User: An aspartate sits among alanines and leucines on a helix of my target, a bacterial gene transfer agent family protein. How does this nanobody meet it?

Target: MSEANPDRGEHELPLGRRTYLLRPSFAAITAIERKTERALPELIRMGNSGTMPLAIAGIVAAELVKAGAGDDDLTRRVSAAKMGEMIFERGIAPAVARLTLCLLDAATGGRDAQGEAKAVATQTDEDDATAE

Starting nanobody: QLQLVETGGGLVKPGGSLRLSCVVSGFFFEAIRLAWVRQAPGKELEWVSTITVVDSKTYYEDSVRGRFTISTDNAKNTLYLQMSSLKPEDTAVYYCARNETPNPSNIGALDPWGQGTQVTVSS

Folding the sequences together gives this model.
Amino acid sequence: MSEANPDRGEHELPLGRRTYLLRPSFAAITAIERKTERALPELIRMGNSGTMPLAIAGIVAAELVKAGAGDDDLTRRVSAAKMGEMIFERGIAPAVARLTLCLLDAATGGRDAQGEAKAVATQTDEDDATAE
Amino acid sequence: QLQLVETGGGLVKPGGSLRLSCVVSGFFFEAIRLAWVRQAPGKELEWVSTITVVDSKTYYEDSVRGRFTISTDNAKNTLYLQMSSLKPEDTAVYYCARNETPNPSNIGALDPWGQGTQVTVSS
């Protein structure tokens, strides 16, 4: 199982004993906007203010998880309702925080349609004190 | 409204230690990236350190690596900067600020800012 790749804007979403990858691809973001009927900046504001409805969080999580699923057929078929239920059971606050950061990274540019970072000049690996 | 309030500055001798605090309100604390930035007298702003709160991923400017530690206490909505082995060149006003981008060192993407707290390192 591969780890989240920050160069692709990927984040981890731990929900119990499973950890899902979140990928903010163009396809995922447009599906989120269509299904929630909210623009990306509105969704980010909901996350930043702690007012994201659980049903919205479920939709956002499902689309980002599907985009990060790769060949995992079960993960590719996850429903918004099931994601919302797991978020409720496993911890709304940390889940919504990770969803919000993933959406924000999509919104701040430097990503291609697959959600991967374009040639962004960043500090390599940062320092050793960032034990990941 | 997101508000940031720094405390903990003061006068300290070279080699000494201080811990700065930044209390955050009006925002979902876990959903933010927070940075420390400093400005020495007559100098430009200098990025110091950044943390992504939810996963505790941290970044440091080269001159402070190994001497400063950024951390959070999520129950108190508080960001810390533990400073050790302080040098006269660390003398500055220290600000906390929210970083809106994935680039940890981009000062231009910081908004809003706290009011700052003075750190003076002098023998």

Reply: That aspartate, the target's D105, forms a salt bridge with binder R33 and touches binder P102. The nanobody's F28, A31 and V54 lie along the same helix, while its F27 rests against target N48. All structures and binding effects here are predicted, not measured. Each step modifies the baseline, the best design so far.

User: What does R33H+T58Y do?

Reply: It ranks far lower, with no reliable pose. In CDR1, R33 lies against target L101 while pairing with D105; histidine, shorter and mostly neutral, probably cannot do both. T58Y may also contribute.

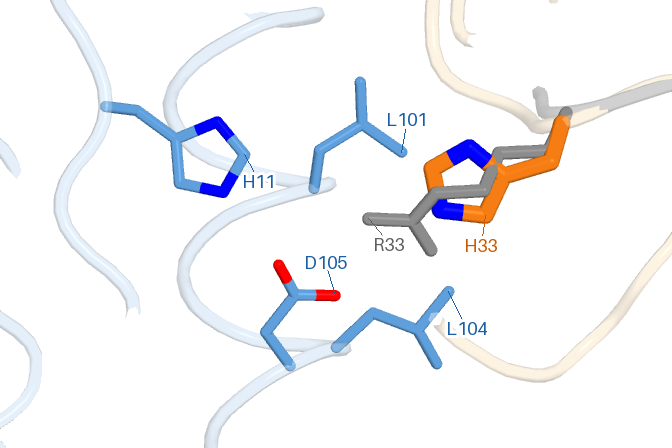
R33H overlaid on the baseline pose near target L101 and D105, with the old side chain gray, the new orange and target residues blue. In every panel, a dashed line is a polar contact in that particular model; only those that persist from model to model count as bonds in the text.

User: And F27S+R33H+Y59N?

Reply: Predicted affinity is far lower, and the placement is uncertain. Besides the arginine, this removes the binder ring that meets target N48. Binder Y59 has no steady contact to lose.

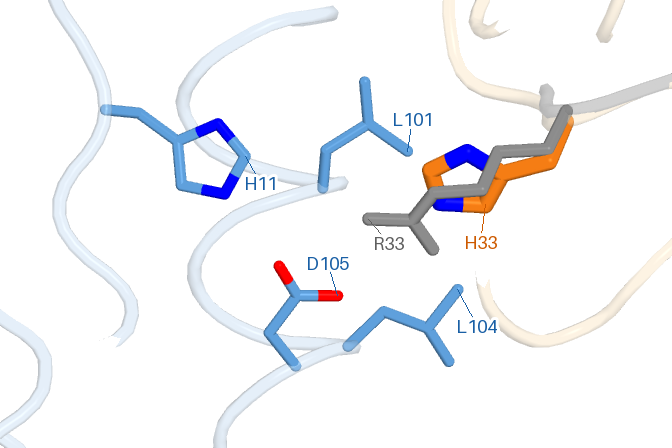
R33H superimposed on the baseline pose beside target H11, L101 and D105.

User: What about R33I+T58Y?

Reply: This underperforms badly in silico and yields no dependable pose. Isoleucine could suit target L101 but offers D105 no charge. Binder T58 makes no lasting contact, though its mutation again prevents a clean comparison.

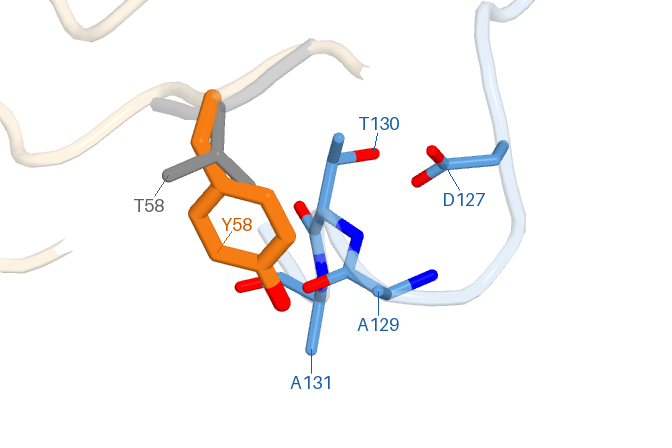
T58Y overlaid on the baseline pose near target D127, A129 and T130.

User: How does E100G+P104G fare?

Reply: It ranks far lower, without a settled pose. Binder E100 only grazes target L104 and T108, and binder P104 has no steady partner, so contacts explain little. The glycines may make CDR3 too flexible.

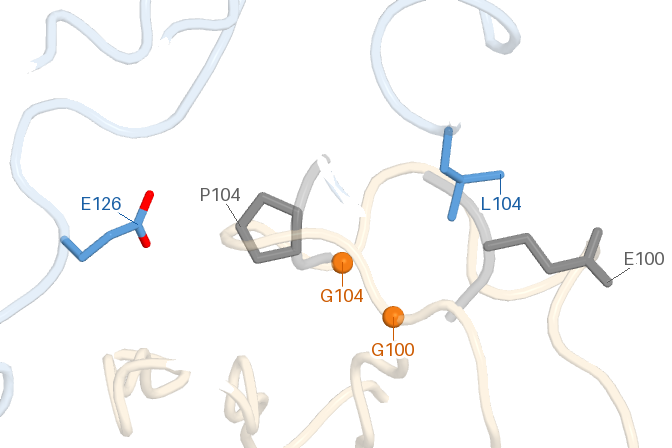
E100G+P104G laid onto the baseline pose near target L104 and E126.

User: K57R+T101S?

Reply: Predicted affinity is essentially unchanged, so the baseline stays. The new arginine brushes target P6, and the serine skims target T108 as threonine does. Both are conservative mutations at the interface's edge.

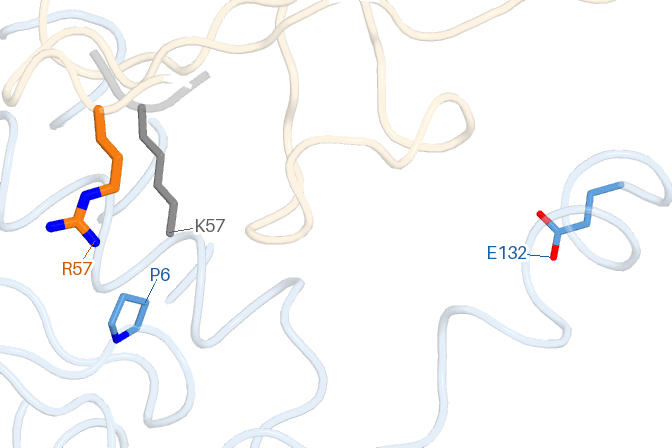
K57R with target P6 and E132.

User: What happens with T52N+P104L?

Reply: The modelled interaction gets much weaker, and no trustworthy pose emerges. Binder T52 only just reaches target L101, so lost contacts hardly account for it. Removing the proline may alter CDR3's shape.

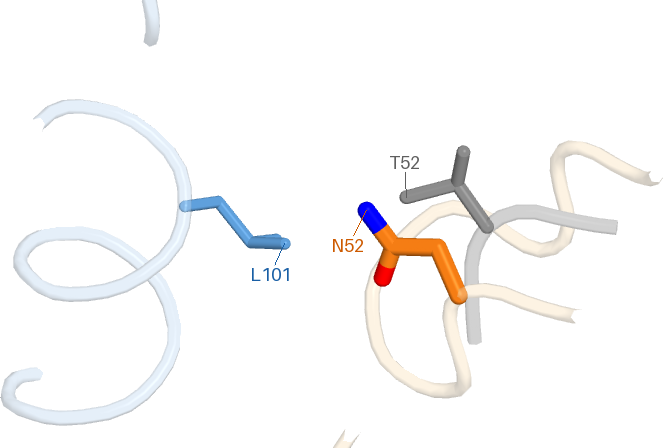
T52N beside target L101.

User: And F28Y+D55N+Y59H?

Reply: That ranks far lower, with its placement unresolved. Binder F28 forms a backbone-to-backbone hydrogen bond with target N48 and sets its ring against A93, V96 and A97. A hydroxyl may suit that nonpolar patch poorly, though D55N also removes a charge near target R98.

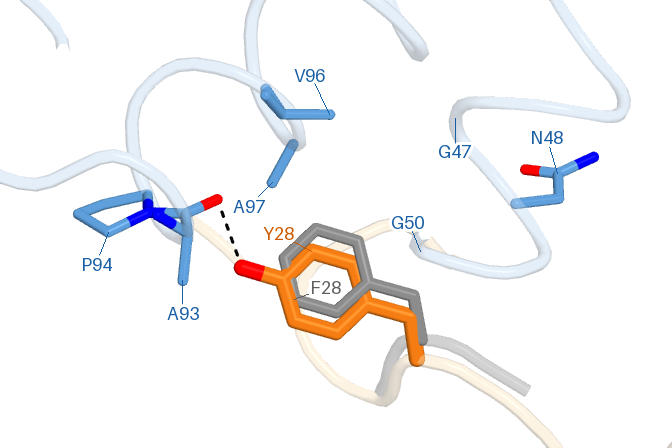
F28Y among target N48, A93, V96 and A97.

User: What about F28W+D55E+E100D?

Reply: Predicted affinity is much lower, and the new contacts are uncertain. Both acidic positions keep their charge and have only glancing contacts in the baseline, so tryptophan's bulk is a plausible cause.

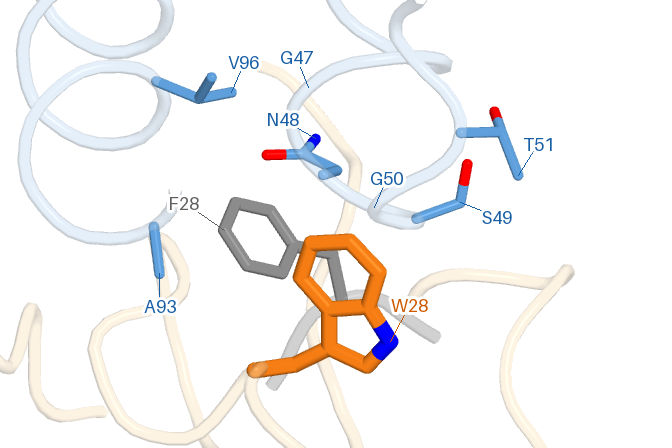
F28W near target N48, G50, A93 and V96.

User: F28Y+K57Q?

Reply: It underperforms heavily in silico, again without a reliable pose. Since binder K57 has no steady contact, suspicion grows that tyrosine fits poorly against target A93, V96 and A97.

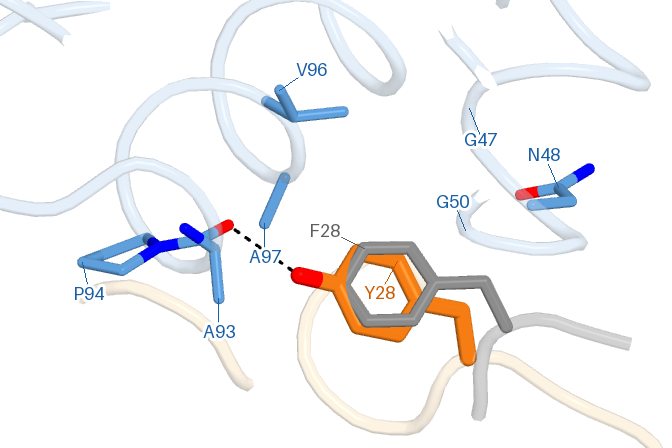
F28Y with target G47, A93, V96 and A97.

User: How about T52S+T101P+P102E?

Reply: The variant ranks far lower and cannot be placed with confidence. Binder T52 and T101 touch the target only lightly, but P102 sits against target D105, which might repel a glutamate. Moving the proline could also distort CDR3.

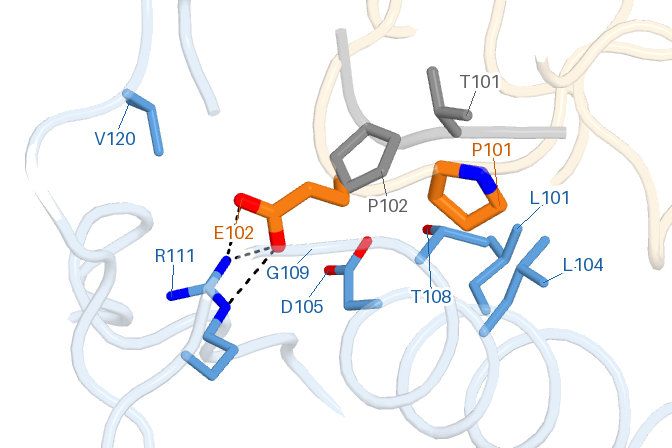
T101P+P102E near target D105, T108 and R111.

User: What does T52Y+V54W give?

Reply: A much weaker modelled interaction, with no clear pose. In CDR2, V54 fits against target A97 and R98, and T52 grazes L101. Large aromatic rings may not find room there.

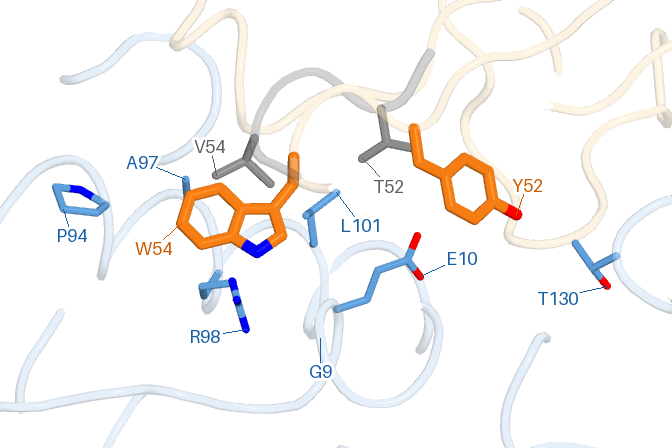
T52Y+V54W near target E10, A97, R98 and L101.

User: And E30F+V54Y?

Reply: Predicted affinity falls sharply, leaving the pose in doubt. Binder E30 only skims target A93, P94, A97 and L101. Either ring might crowd the helix, though enlarging V54 is the feature shared with the previous step.

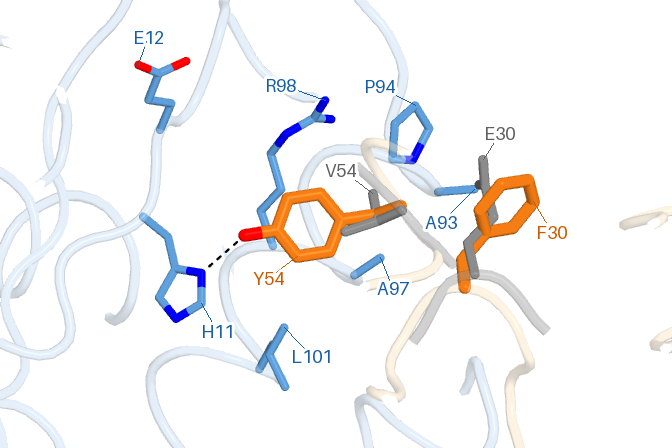
E30F+V54Y beside target A93, P94, A97 and R98.

User: F28L+Y59W?

Reply: It ranks about level, and the baseline stays. The pose shifts, yet leucine keeps the backbone hydrogen bond to target N48 and the packing against V96 and A97, though not A93. Binder W59 finds no steady partner. An aromatic ring at 28 appears dispensable.

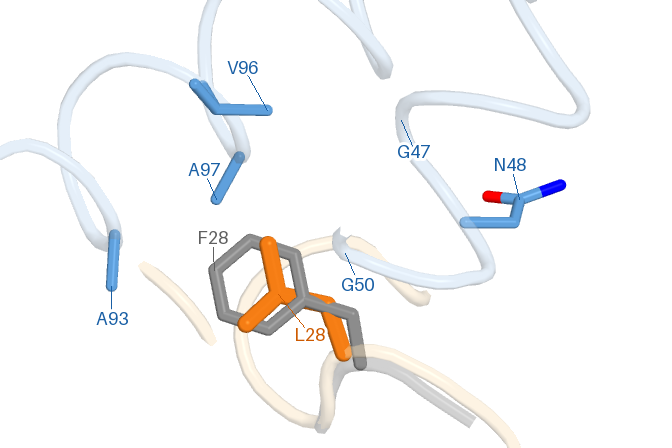
F28L among target N48, A93, V96 and A97.

User: What about T52V+P102Q?

Reply: This ranks higher and becomes the baseline. In a shifted pose, binder V52 lies against target E10, whereas threonine merely brushes L101. Binder Q102 keeps the contact with target D105 and adds a hydrogen bond to R111. Binder R33 gains a salt bridge to target E10, while binder D55 meets target G9 and hydrogen-bonds to E10's backbone. The wider footprint may explain the gain, but neither mutation is isolated.

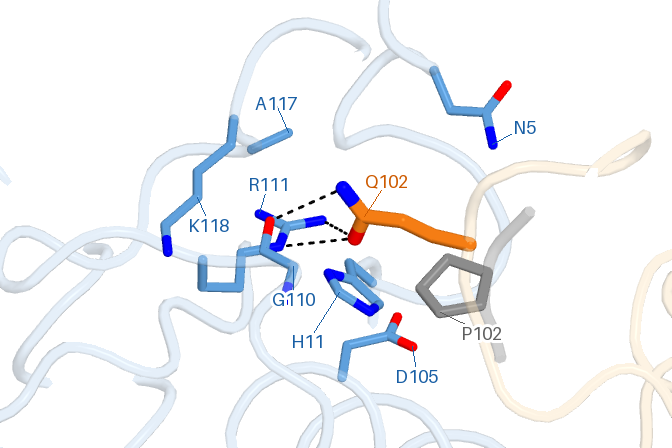
P102Q with target D105 and R111.

User: From there, F27H+R33K+S105T?

Reply: The modelled interaction gets weaker, even though binder H27 adds hydrogen bonds to target N48. Binder K33 still reaches target L101 and D105, but the pose shifts, and its salt bridge to E10 is lost along with the E10 contacts of binder V52 and D55. Binder T105, like serine, has no steady contact. Charge alone may not replace arginine's reach.

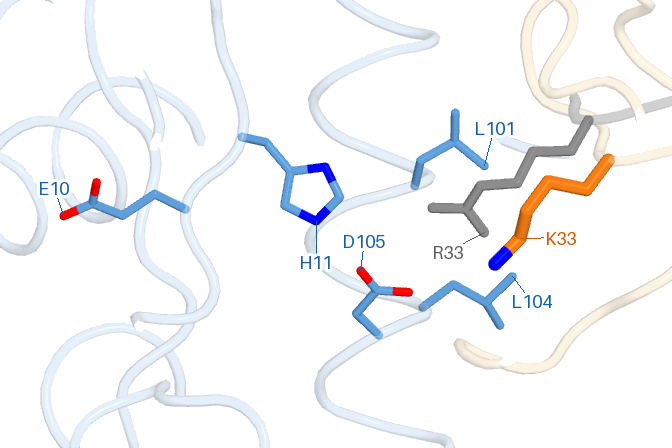
R33K near target E10, L101 and D105.

User: And F28I+Q102L+N103G?

Reply: It ranks far lower, with no dependable pose. Leucine's side chain cannot make glutamine's hydrogen bond to target R111, and isoleucine branches close to the backbone that pairs with target N48. Glycine, replacing an asparagine that grazes target V120, may loosen CDR3. Any of these could matter.

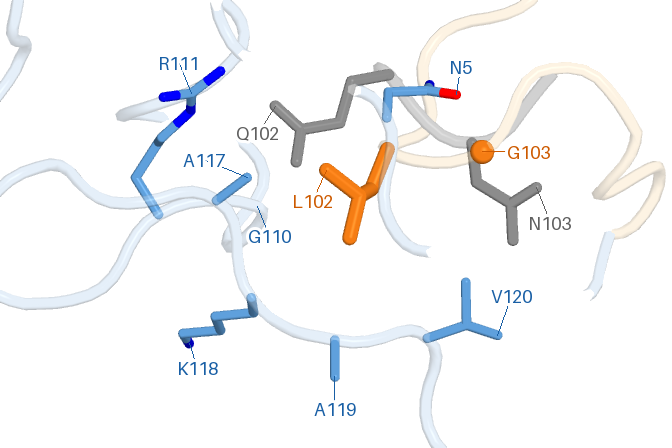
Q102L+N103G overlaid on the baseline pose near target R111 and V120.

User: What does E30L+E100L+Q102P do?

Reply: It outperforms the baseline in silico and replaces it. Binder L30 settles against target A93, which glutamate only brushes, while binder L100 still just skims target L104, D105 and T108. The restored proline keeps the D105 contact but gives up the bond to R111. As the pose shifts, binder R33 and V52 let go of target E10, and binder D55 of target G9. Contacts alone hardly explain the gain; shedding negative charges beside nonpolar residues and D105 may help.

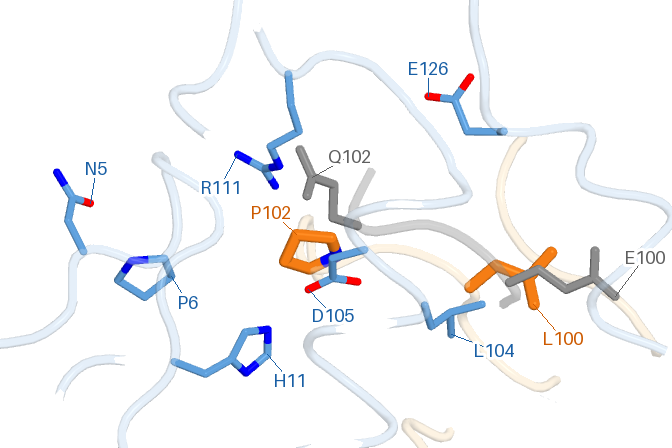
E100L+Q102P near target L104, D105 and R111.

User: How does F28I+R33Y+P102L fare?

Reply: Predicted affinity is far lower. In a shifted pose, binder I28 keeps its backbone bond to target N48 and lies against N48 and G50, but leaves A93, V96 and A97. Binder Y33 retains target L101 without the D105 salt bridge, binder L102 makes only glancing contacts, and binder A31 loses target T100. Together, the mutations seem to loosen the fit along the helix.

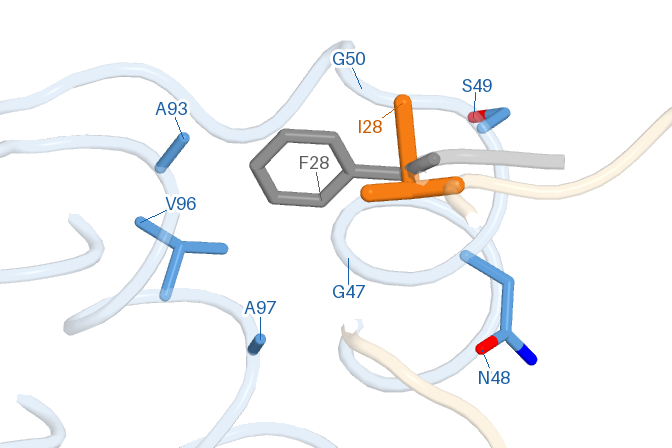
F28I with target N48, G50, A93, V96 and A97.

User: Which design is best overall?

Reply: The one carrying E30L+T52V+E100L, which ranks far higher than the start and has a confidently predicted interface: QLQLVETGGGLVKPGGSLRLSCVVSGFFFLAIRLAWVRQAPGKELEWVSTIVVVDSKTYYEDSVRGRFTISTDNAKNTLYLQMSSLKPEDTAVYYCARNLTPNPSNIGALDPWGQGTQVTVSS

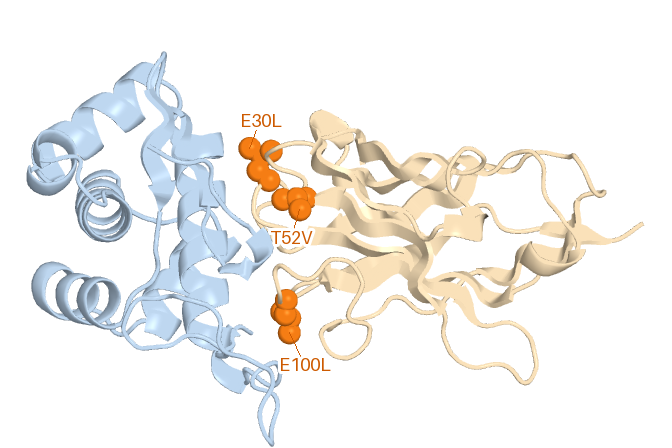
The final complex, with the target pale blue, the binder pale orange and the E30L+T52V+E100L side chains as orange spheres.

User: So what does this target want from a binder?

Reply: The predictions favor nonpolar packing along the target's helix, plus a positive charge for its D105. Arginine at binder position 33 supplies both, and every variant replacing it ranks lower, though always alongside other mutations. Binder position 28 suits phenylalanine, or apparently leucine, with its backbone paired to target N48. The binder's F27, A31 and compact V54 complete the core, with proline or glutamine at 102.

In combination, valine at binder position 52 and leucines at 30 and 100 are also favored. The predictions argue against tyrosine, tryptophan or isoleucine at 28, large rings at 54, an acid facing target D105 and added glycines in CDR3, although each of these cautions rests on mutations made together.